The binder, an antibody Fv, covered a mixed surface on a putative NADH dehydrogenase from Actinomycetota. An acidic stretch near the target's N-terminus lay beside two strand arginines. The site continued across a loop aspartate, a strand tryptophan and a glycine-containing loop, with helices contributing nonpolar side chains and a lysine.

Target sequence: MSEPTSEEAPERMTIVAWSGDLDKMWPTLILGSTGAAYGMRTTIFFTFWGLFPLVRDDVRITGKNTMTKALAGMNRPGISHMKLSKLQMAGAGPWMMKKLARDDKVTDPKELLDMCLELDVNLWPCEMTMEMLGLRQDQLIDGVGTPVGAATALSEMSKSQINLFI

Starting Fv: VH: EVQLVQSGAEVKKPGASVKVSCKASGYISNANRAHWVRQAPGQGLEWIGGIVPLAGRTYYRRKFQGRVTMTADTSTSTVYMELSSLRSEDTAVYYCARESKDKGTQFYLIDYWGQGTLVTVSS VL: DVQVTQSPSSLSASVGDRVTITCRSSQSYRLLRRKAEYSWYLHKPGKAPQLLIYDDTRRASGVPDRFSGSGSGTDFTLTISSLQPEDFATYYCLQELKNDYTFGQGTKVEIK

In silico complex, binder last:
Amino acid sequence: MSEPTSEEAPERMTIVAWSGDLDKMWPTLILGSTGAAYGMRTTIFFTFWGLFPLVRDDVRITGKNTMTKALAGMNRPGISHMKLSKLQMAGAGPWMMKKLARDDKVTDPKELLDMCLELDVNLWPCEMTMEMLGLRQDQLIDGVGTPVGAATALSEMSKSQINLFI
Amino acid sequence: EVQLVQSGAEVKKPGASVKVSCKASGYISNANRAHWVRQAPGQGLEWIGGIVPLAGRTYYRRKFQGRVTMTADTSTSTVYMELSSLRSEDTAVYYCARESKDKGTQFYLIDYWGQGTLVTVSS
Amino acid sequence: DVQVTQSPSSLSASVGDRVTITCRSSQSYRLLRRKAEYSWYLHKPGKAPQLLIYDDTRRASGVPDRFSGSGSGTDFTLTISSLQPEDFATYYCLQELKNDYTFGQGTKVEIK
């Protein structure tokens, strides 16, 4: 497969990352890091459970009220704690997927996130999600942008040639 | 903290080529674009083209297509612009510029500029 | 090819004046198809250009709040709410569209 020529290649890509599932976040980060490596301006808007991989692994979300605490308790934040959408098997599924990736020397999600940071990918946390779950900026990993709303995300999408919702 | 230092002024005859360098001191991502802009005497700013150093991907204004070549050496944090078949109207100050990302908004902006390189083309 | 026209081409003003410079694209895009991004630069003789506004309305770091950008469609505006002695310079808008960058012809702001 040949790379597109510089005059034909898309200039911007925006990915809306809705899910924090391992098998959905992995391709999100693959496309994000690859787009940046090809010279595209690449933005990932992390919303709902898609925001959780940006939360530091040592953070426990307590929420602001009973409903928020229950929602946060059912889905542990942190990129190391992602579940599979299928074949979760009480943790055996994610472990097997990660082991398979290691054995075949496939870059894992944490490494891909680090590559996105190195390649200066825009990592935009959803303002509404942070407010709903009582998350603060200092609970996110370093290099994440200030929270943005849907209007800002949509404006970036309107300038992008590639728009994905994963 | 990022400074762009360009090579010195050049005097060339019509038909010759010139290669201007632009070295960054300090950190700047090789995924971010470098741009070349010129200003002829009594004229406004004119964009010539740009390069993404990591990918080697170039973008040239149609007017310069075929006469301009932009390259990058990521090991030295240096970008280059070569303009061939020089004419008297190519006399200008040539600026390099680099994109960065605003930490707060994470939008890209062209905010680092070199000091400019005067290229004079005369018989 | 897209042309970008600034108006006025020059103006004279006094310290404290409000100054407005407009940048217009020769092509109009429908709201659902808007893909261009505008920025504004200040340029003084012998110095490199200085970024003022990017992404249509965002002020660059260290730029005073008297500078603001606005607009939509084909018309974009730089406003200096209260002109200061250091603001006498030539101002350029820059349109970015699909890997192509087009400067306006410039607006020279001179002391009255």
């Amino acid at each position: 497969m040949s790379e597109p020529t510089s005059e034909e290649a898309p200039e911007r890509m925006t990915i809306v990352a809705w899910s924090g599932d391992l098998d959905k976040m992995w391709p999100t980060l693959i496309l994000g890091s690859t787009g940046a490596a090809y010279g595209m301006r690449t933005t990932i808007f992390f919303t709902f459970w898609g925001l959780f991989p940006l939360v530091r692994d040592d953070v426990r979300i307590t929420g602001k009220n009973t409903m928020t605490k229950a929602l946060a308790g059912m889905n542990r934040p942190g990129i190391s704690h992602m579940k599979l959408s299928k074949l979760q098997m009480a943790g055996a599924g994610p472990w097997m997927m990660k082991k398979l990736a290691r054995d075949d020397k496939v870059t894992d999600p944490k490494e891909l996130l680090d590559m996105c940071l190195e390649l200066d990918v825009n990592l935009w946390p959803c303002e509404m999600t942070m407010e709903m779950l009582g998350l603060r900026q200092d609970q996110l990993i370093d290099g994440v942008g200030t929270p943005v709303g849907a209007a800002t995300a949509l404006s970036e999408m309107s300038k992008s040639q590639i728009n994905l919702f994963i | 903290e990022v400074q762009l230092v360009q090579s010195g002024a050049e005097v060339k005859k019509p038909g010759a080529s010139v290669k201007v360098s632009c070295k960054a001191s300090g950190y700047i991502s090789n995924a971010n674009r470098a741009h070349w802009v010129r200003q002829a005497p009594g004229q406004g700013l004119e964009w010539i083209g740009g390069i993404v150093p990591l990918a080697g991907r170039t973008y040239y204004r149609r007017k310069f297509q075929g006469r301009v070549t932009m390259t990058a050496d990521t090991s030295t944090s240096t970008v280059y612009m070569e303009l061939s078949s020089l004419r008297s109207e190519d006399t200008a100050v040539y600026y390099c510029a680099r994109e960065s990302k605003d930490k707060g908004t994470q939008f890209y902006l062209i905010d680092y500029w070199g000091q400019g390189t005067l290229v004079t083309v005369s018989s | 090819d897209v042309q970008v026209t600034q108006s006025p081409s020059s103006l004279s003003a006094s310290v404290g004046d409000r100054v407005t410079i407009t940048c217009r694209s020769s092509q109009s895009y429908r709201l659902l198809r808007r893909k261009a991004e505008y920025s504004w630069y200040l340029h003084k003789p012998g110095k490199a250009p200085q970024l003022l506004i990017y992404d249509d309305t965002r002020r660059a770091s260290g730029v005073p709040d008297r500078f603001s950008g606005s607009g939509s469609g084909t018309d974009f505006t730089l406003t200096i709410s209260s002109l200061q002695p250091e603001d006498f310079a030539t101002y350029y808008c820059l349109q970015e569209l699909k890997n192509d960058y087009t400067f306006g012809q410039g607006t020279k702001v001179e002391i009255k």

Residues are numbered sequentially along each chain, not by an antibody scheme. All structures and outcomes described here are computed predictions, with no experimental measurement behind them. Each design was compared with the current lead, initially the starting Fv.

## Design 1

Predicted binding was weaker with heavy-chain p.Ala31Leu + p.Tyr108Arg, and the pair was dropped. Ala31 in CDR-H1 had only grazed target Ala36 and Leu119, while Tyr108 in CDR-H3 had rested against target Arg41 and hydrogen-bonded to the Asp120 backbone. The variant could not be placed reliably. An arginine facing Arg41 may have been repelled, but neither mutation was tested alone.

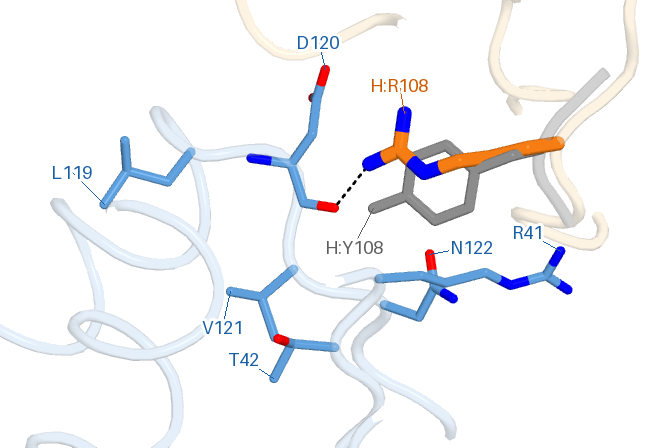
Heavy-chain p.Tyr108Arg, with the old side chain in gray, the new in orange, and target residues including Arg41 and Asp120 in blue. Throughout, dashed lines are the polar contacts of just the one model drawn; a bond that most other predictions lack is treated as absent in the text.

## Design 2

Heavy-chain p.Thr58Lys + p.Gln106Arg was predicted to be tolerated, but was not adopted. Position 58 remained marginal, near target Ser6. In CDR-H3, Gln106 had fitted against target Asn122, Trp124 and Gly145 and hydrogen-bonded to Asn122 and Leu123. Arg106 kept the Gly145 contact and formed a salt bridge to target Asp120, which may have offset the contacts lost here and nearby.

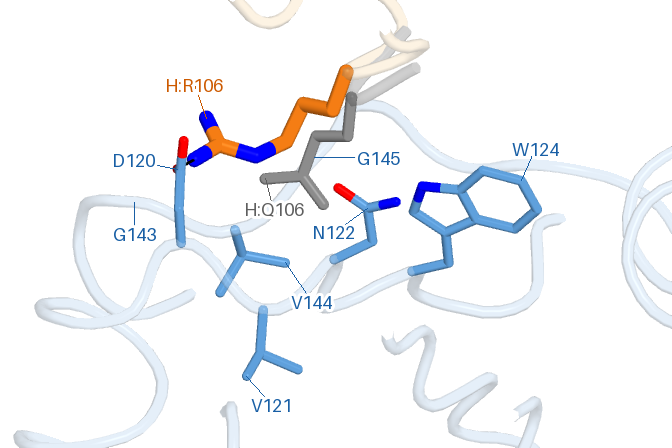
Heavy-chain p.Gln106Arg near target Asp120, Asn122, Trp124 and Gly145.

## Design 3

Heavy-chain p.Thr105Ser left computed binding about level, and the current lead stood. Removing the methyl group ended a faint contact with target Trp124, and heavy-chain Lys101 lost its salt bridge to target Asp120. Neither interaction appeared essential.

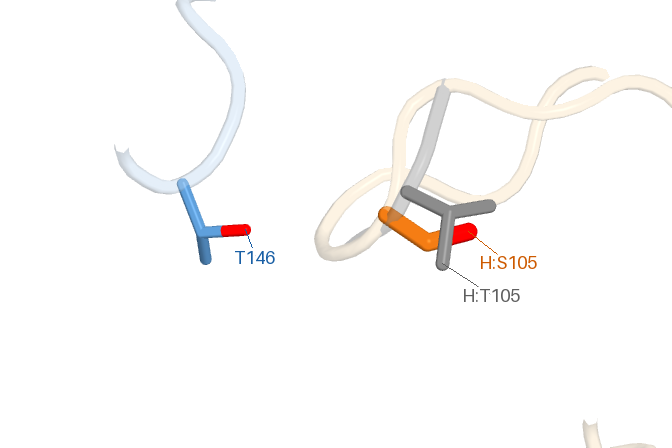
Heavy-chain p.Thr105Ser beside target Thr146.

## Design 4

The combination heavy-chain p.Ala31Phe + p.Arg57Leu was expected to hurt and was set aside. Arg57 in CDR-H2 had lain against target Ala9 and hydrogen-bonded to the Tyr38 backbone, a bond that a leucine side chain cannot make. Phenylalanine might also have crowded target Ala36 and Leu119. No dependable binding geometry emerged, and the two effects could not be separated.

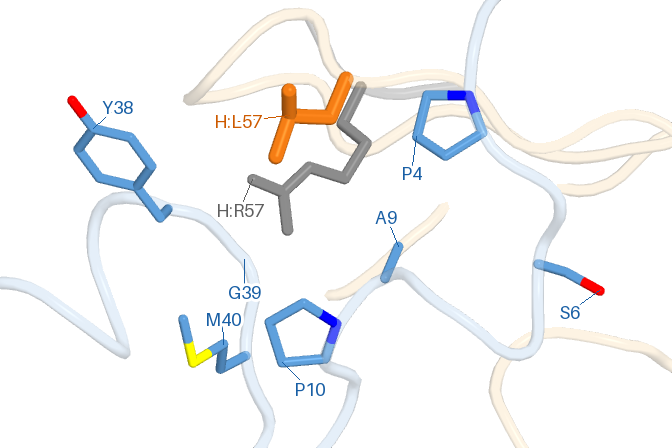
Heavy-chain p.Arg57Leu near target Ala9, Pro10 and Tyr38.

## Design 5

With heavy-chain p.Asn32Phe + light-chain p.Glu37Asp, computed binding went up sharply, and this design became the current lead. In CDR-H1, Phe32 packed against target Asp120 where asparagine had made a hydrogen bond, and heavy-chain Ser29 now hydrogen-bonded to that aspartate. In CDR-L1, the shorter Asp37 retained the salt bridge to target Arg12 and added one to Lys159.

Light-chain Arg34 also gained a hydrogen bond to the target Lys159 backbone, while heavy-chain Lys101 lost contacts with target Asp120 and Val121. Broader packing and a carboxylate shared between two basic residues were both plausible contributors.

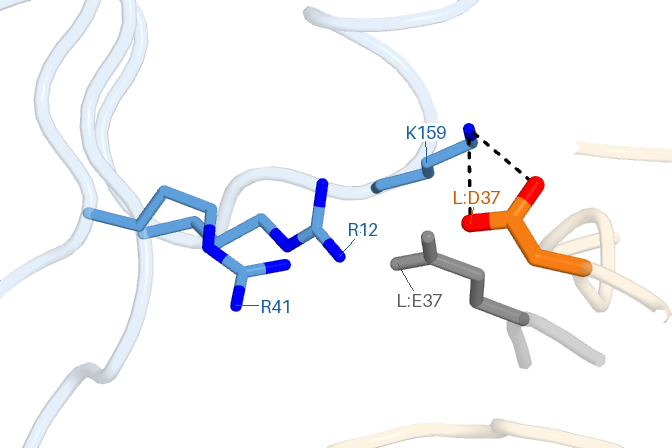
Light-chain p.Glu37Asp with target Arg12, Arg41 and Lys159.

## Design 6

The modelled interface improved with light-chain p.Lys98Gly, which was carried forward. Both residues at this CDR-L3 position only brushed target Glu11. The new contacts arose in CDR-L1, where light-chain Lys35 hydrogen-bonded to target Ser155 and met Ser158 through packing and a backbone hydrogen bond. Glycine may have let the light-chain loops settle against that helix.

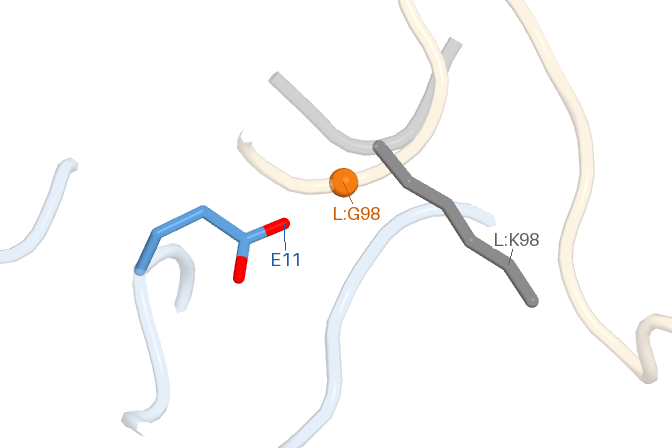
Light-chain p.Lys98Gly beside target Glu11.

## Design 7

Heavy-chain p.Arg57Gly + p.Phe107Glu was predicted to be severely damaging and was discarded. In the current lead, Arg57 hydrogen-bonded to the backbone of target Pro10 and Tyr38, and Phe107 lay against target Trp124 and Thr152. The variant had no trustworthy bound arrangement. Removing the arginine's donors, placing a charge against the tryptophan, or both could have been responsible.

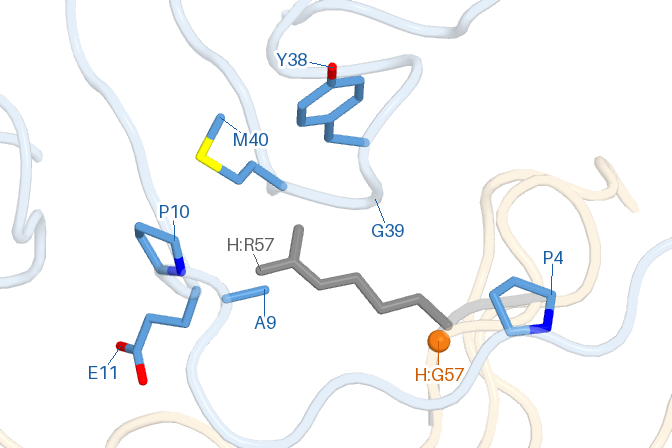
Heavy-chain p.Arg57Gly near target Pro10, Glu11 and Tyr38.

## Design 8

Computed binding went down with heavy-chain p.Gly104His + light-chain p.Gly98His, so both glycines stayed. His104 preserved the backbone hydrogen bonds to target Thr146. Target Glu11 gained a hydrogen bond from the His98 backbone and a salt bridge from heavy-chain Arg33, but lost heavy-chain Tyr59 and light-chain Arg34 as partners and came near the like-charged light-chain Glu96. Arg34 also released the target Lys159 backbone. This rearrangement may have cost more than it returned.

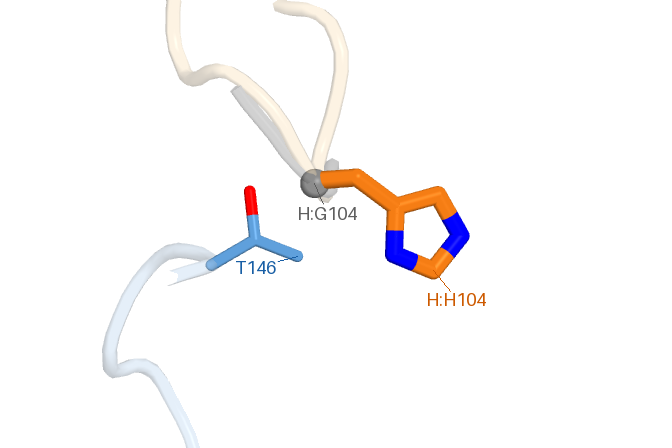
Heavy-chain p.Gly104His beside target Thr146.

## Design 9

The reversion heavy-chain p.Phe32Asn made predicted binding weaker, and phenylalanine was retained. Asparagine scarcely reached target Asp120 and did not recover its original hydrogen bond. The contacts of heavy-chain Tyr59 with target Glu11 and light-chain Arg34 with target Lys159 also disappeared. This isolated a contribution from Phe32, probably through packing, without settling the role of light-chain Asp37.

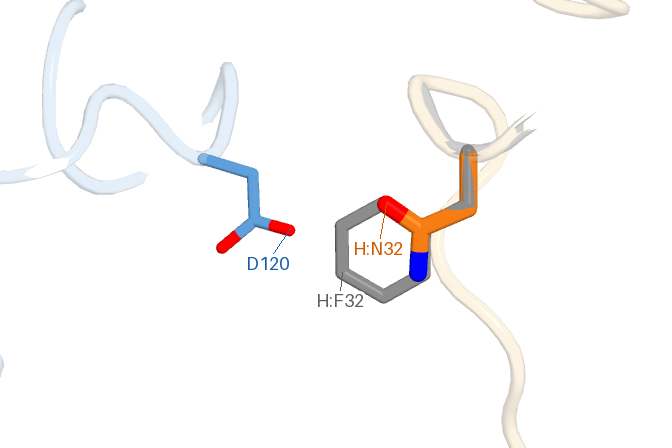
Heavy-chain p.Phe32Asn beside target Asp120.

## Design 10

After heavy-chain p.Arg33Ser + p.Gln106Gly, the modelled interface deteriorated greatly, and neither mutation was kept. Arg33 had contacted target Glu11, although it sat near the like-charged Arg41. Gln106 had nestled against target Asn122, Trp124 and Gly145 and hydrogen-bonded to the Leu123 and Gly143 backbone. No reliable complex was obtained. Shortening both side chains probably removed too much contact, though their shares were unresolved.

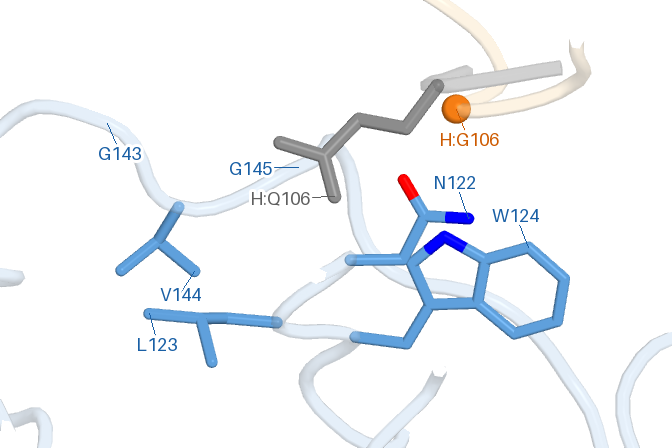
Heavy-chain p.Gln106Gly near target Asn122, Trp124 and Gly145.

## Design 11

Light-chain p.Asp55Leu was predicted to be advantageous and joined the current lead. In CDR-L2, Asp55 had formed a salt bridge to target Lys159, which leucine hardly touched. Light-chain Lys35 lost its hydrogen bond to target Ser155 and came close to Lys159, while heavy-chain Arg33 regained a salt bridge to target Glu11. The local contacts did not explain the gain. One possibility was that Lys159, also served by light-chain Asp37, did not repay the cost of stripping water from a second carboxylate.

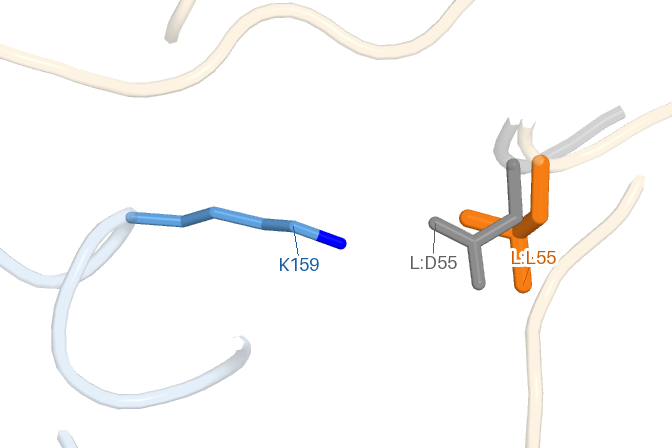
Light-chain p.Asp55Leu beside target Lys159.

## Design 12

Predicted binding was essentially unchanged by heavy-chain p.Leu54Ile, and leucine remained. Both isomers sat against target Leu119, suggesting that this hydrophobic CDR-H2 contact was insensitive to where the side chain branched.

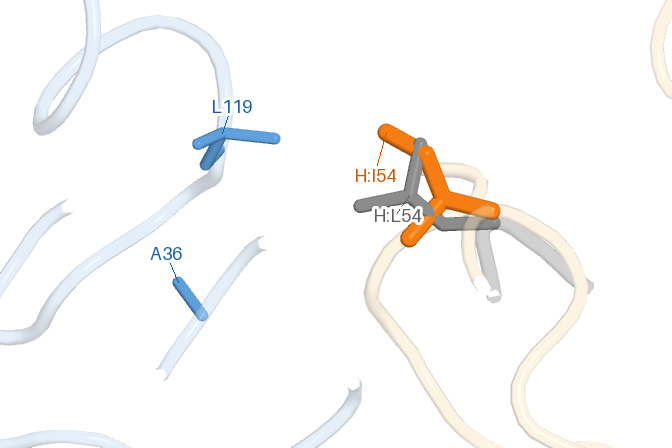
Heavy-chain p.Leu54Ile near target Ala36 and Leu119.

## Design 13

Heavy-chain p.Phe32Met was predicted to be neutral and did not displace the current lead. Methionine covered target Asp120 as phenylalanine had. Target Asn122 gained packing from heavy-chain Tyr108 and lost a hydrogen bond to the heavy-chain Gln106 backbone. Together with the asparagine result, this suggested that position 32 needed nonpolar bulk more than an aromatic ring.

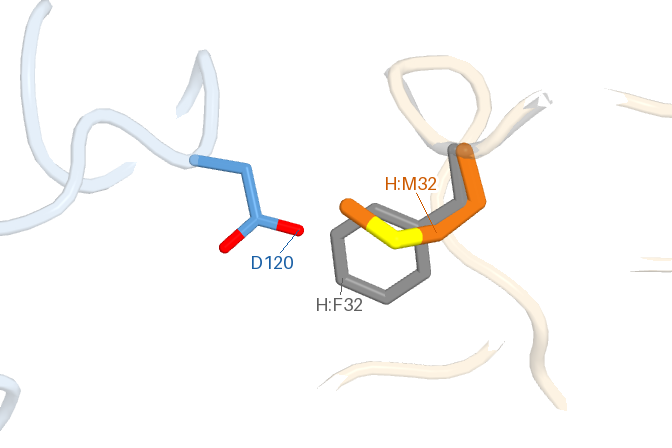
Heavy-chain p.Phe32Met beside target Asp120.

## Design 14

Computed binding held steady with heavy-chain p.Tyr108Trp, which was not taken forward. The larger ring stayed against target Arg41 and also reached Asn122. Hydrogen bonds appeared from the heavy-chain Thr105 backbone to target Trp124 and from light-chain Tyr101 to target Arg41, while the heavy-chain Lys101 salt bridge to target Asp120, present again in the current lead, was lost. The site apparently had room for either aromatic residue.

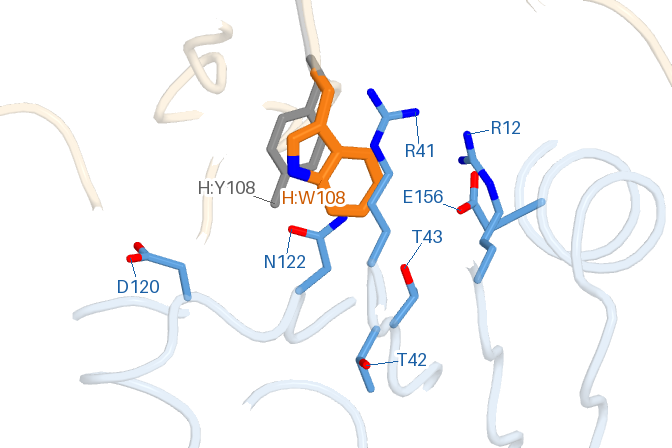
Heavy-chain p.Tyr108Trp near target Arg41, Asp120 and Asn122.

## Design 15

Heavy-chain p.Tyr27Arg + p.Tyr59Phe gave much weaker predicted binding and was rejected. Tyr27 had only skimmed target Asp120, and Tyr59 had leaned on target Glu11; neither replacement kept a stable target contact. Heavy-chain Arg57 also lost its bond to target Tyr38, and heavy-chain Gln106 lost contacts with target Asn122 and Trp124. Either mutation could have started this wider loosening.

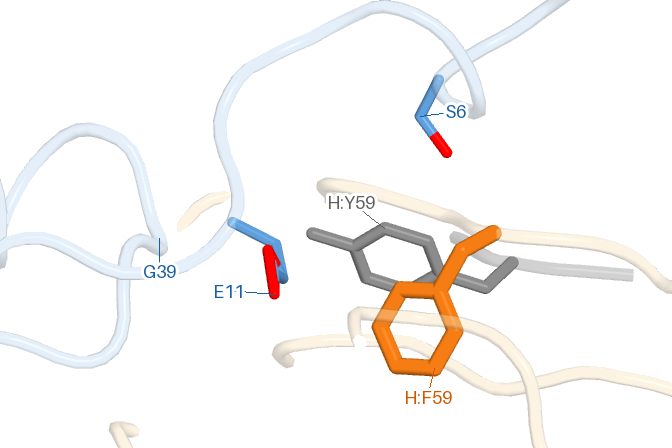
Heavy-chain p.Tyr59Phe near target Ser6, Glu11 and Gly39.

## Design 16

On its own, heavy-chain p.Tyr27His was expected to hurt substantially, so tyrosine stayed. The slight contact with target Asp120 vanished. Heavy-chain Gln106 lost its backbone hydrogen bond to target Asn122 and light-chain Arg34 left target Gln161, although heavy-chain Arg57 gained a bond to the target Ala9 backbone. So large an effect from a peripheral residue suggested that Tyr27 supported the shape of CDR-H1, which could also account for the preceding result.

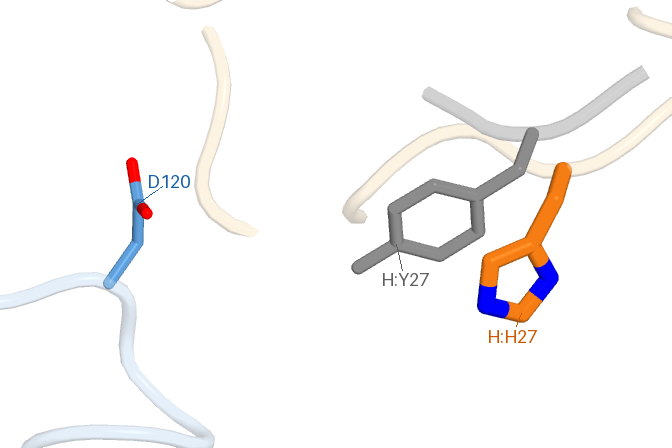
Heavy-chain p.Tyr27His beside target Asp120.

## Design 17

Computed binding went down steeply with heavy-chain p.Arg33Pro + p.Tyr108Phe, and the current lead was retained. Phe108 still lay against target Arg41, whereas Pro33 gave up the salt bridge to target Glu11. Heavy-chain Arg57 and Tyr59 lost contacts with target Pro10 and Glu11, respectively. Proline, which removes the charge and restricts the backbone, was the likelier cause, but it was not tested separately.

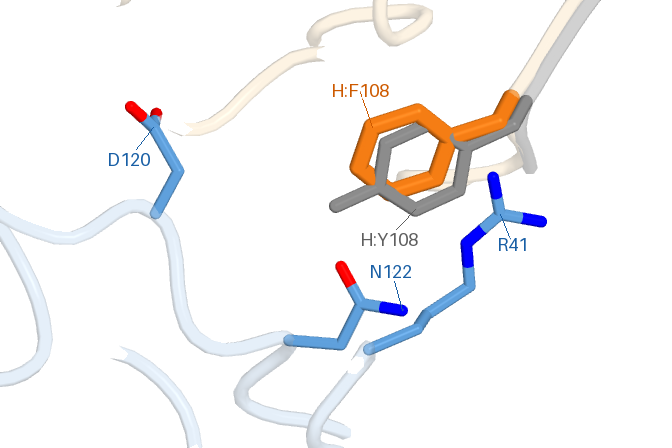
Heavy-chain p.Tyr108Phe near target Arg41, Asp120 and Asn122.

## The resulting Fv and the target's preferences

Design 11 was the best overall, carrying heavy-chain p.Asn32Phe and light-chain p.Glu37Asp + p.Asp55Leu + p.Lys98Gly. Its predicted binding was far stronger than that of the starting Fv, and its interface was modelled with moderate confidence.

Final Fv: VH: EVQLVQSGAEVKKPGASVKVSCKASGYISNAFRAHWVRQAPGQGLEWIGGIVPLAGRTYYRRKFQGRVTMTADTSTSTVYMELSSLRSEDTAVYYCARESKDKGTQFYLIDYWGQGTLVTVSS VL: DVQVTQSPSSLSASVGDRVTITCRSSQSYRLLRRKADYSWYLHKPGKAPQLLIYLDTRRASGVPDRFSGSGSGTDFTLTISSLQPEDFATYYCLQELGNDYTFGQGTKVEIK

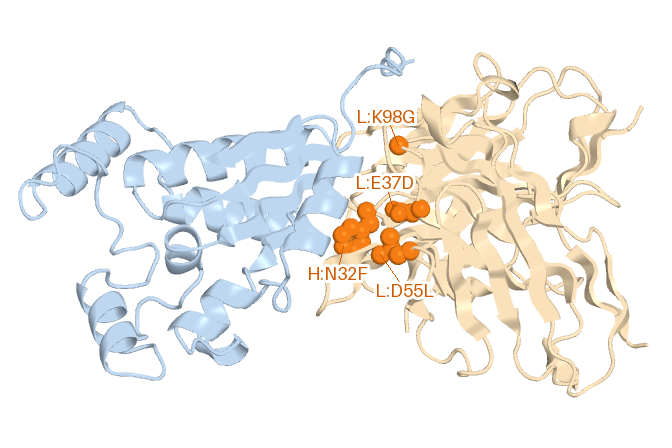
The whole final complex, with the target in pale blue, the binder in pale orange and side chains that differ from the start as orange spheres.

In the heavy chain, the predictions favored a bulky nonpolar residue at 32 against target Asp120, leucine or isoleucine at 54 against Leu119, and tyrosine or tryptophan at 108 against Arg41. Heavy-chain Gly104, Gln106 and Phe107 covered the region around target Trp124 and Thr146, with arginine tolerated at 106 in one paired design. Heavy-chain Arg33 paired with target Glu11, and heavy-chain Arg57 bonded to exposed target backbone.

Acidic side chains met the target's basic residues: heavy-chain Glu99 at Arg41, light-chain Glu96 at Arg12 and Arg41, and light-chain Asp37 at Lys159, though none was varied alone. Not every salt bridge helped, as leucine was favored over aspartate at light-chain 55. Glycine was preferred at light-chain 98.

The predictions argued against replacing heavy-chain Tyr27, despite its slight contact, or restoring asparagine at heavy-chain 32. Less certainly, because the mutations came in pairs, they disfavored enlarging heavy-chain Ala31, removing heavy-chain Arg33, Arg57 or the Gln106 side chain, and putting charges in place of the aromatic rings at heavy-chain 107 and 108.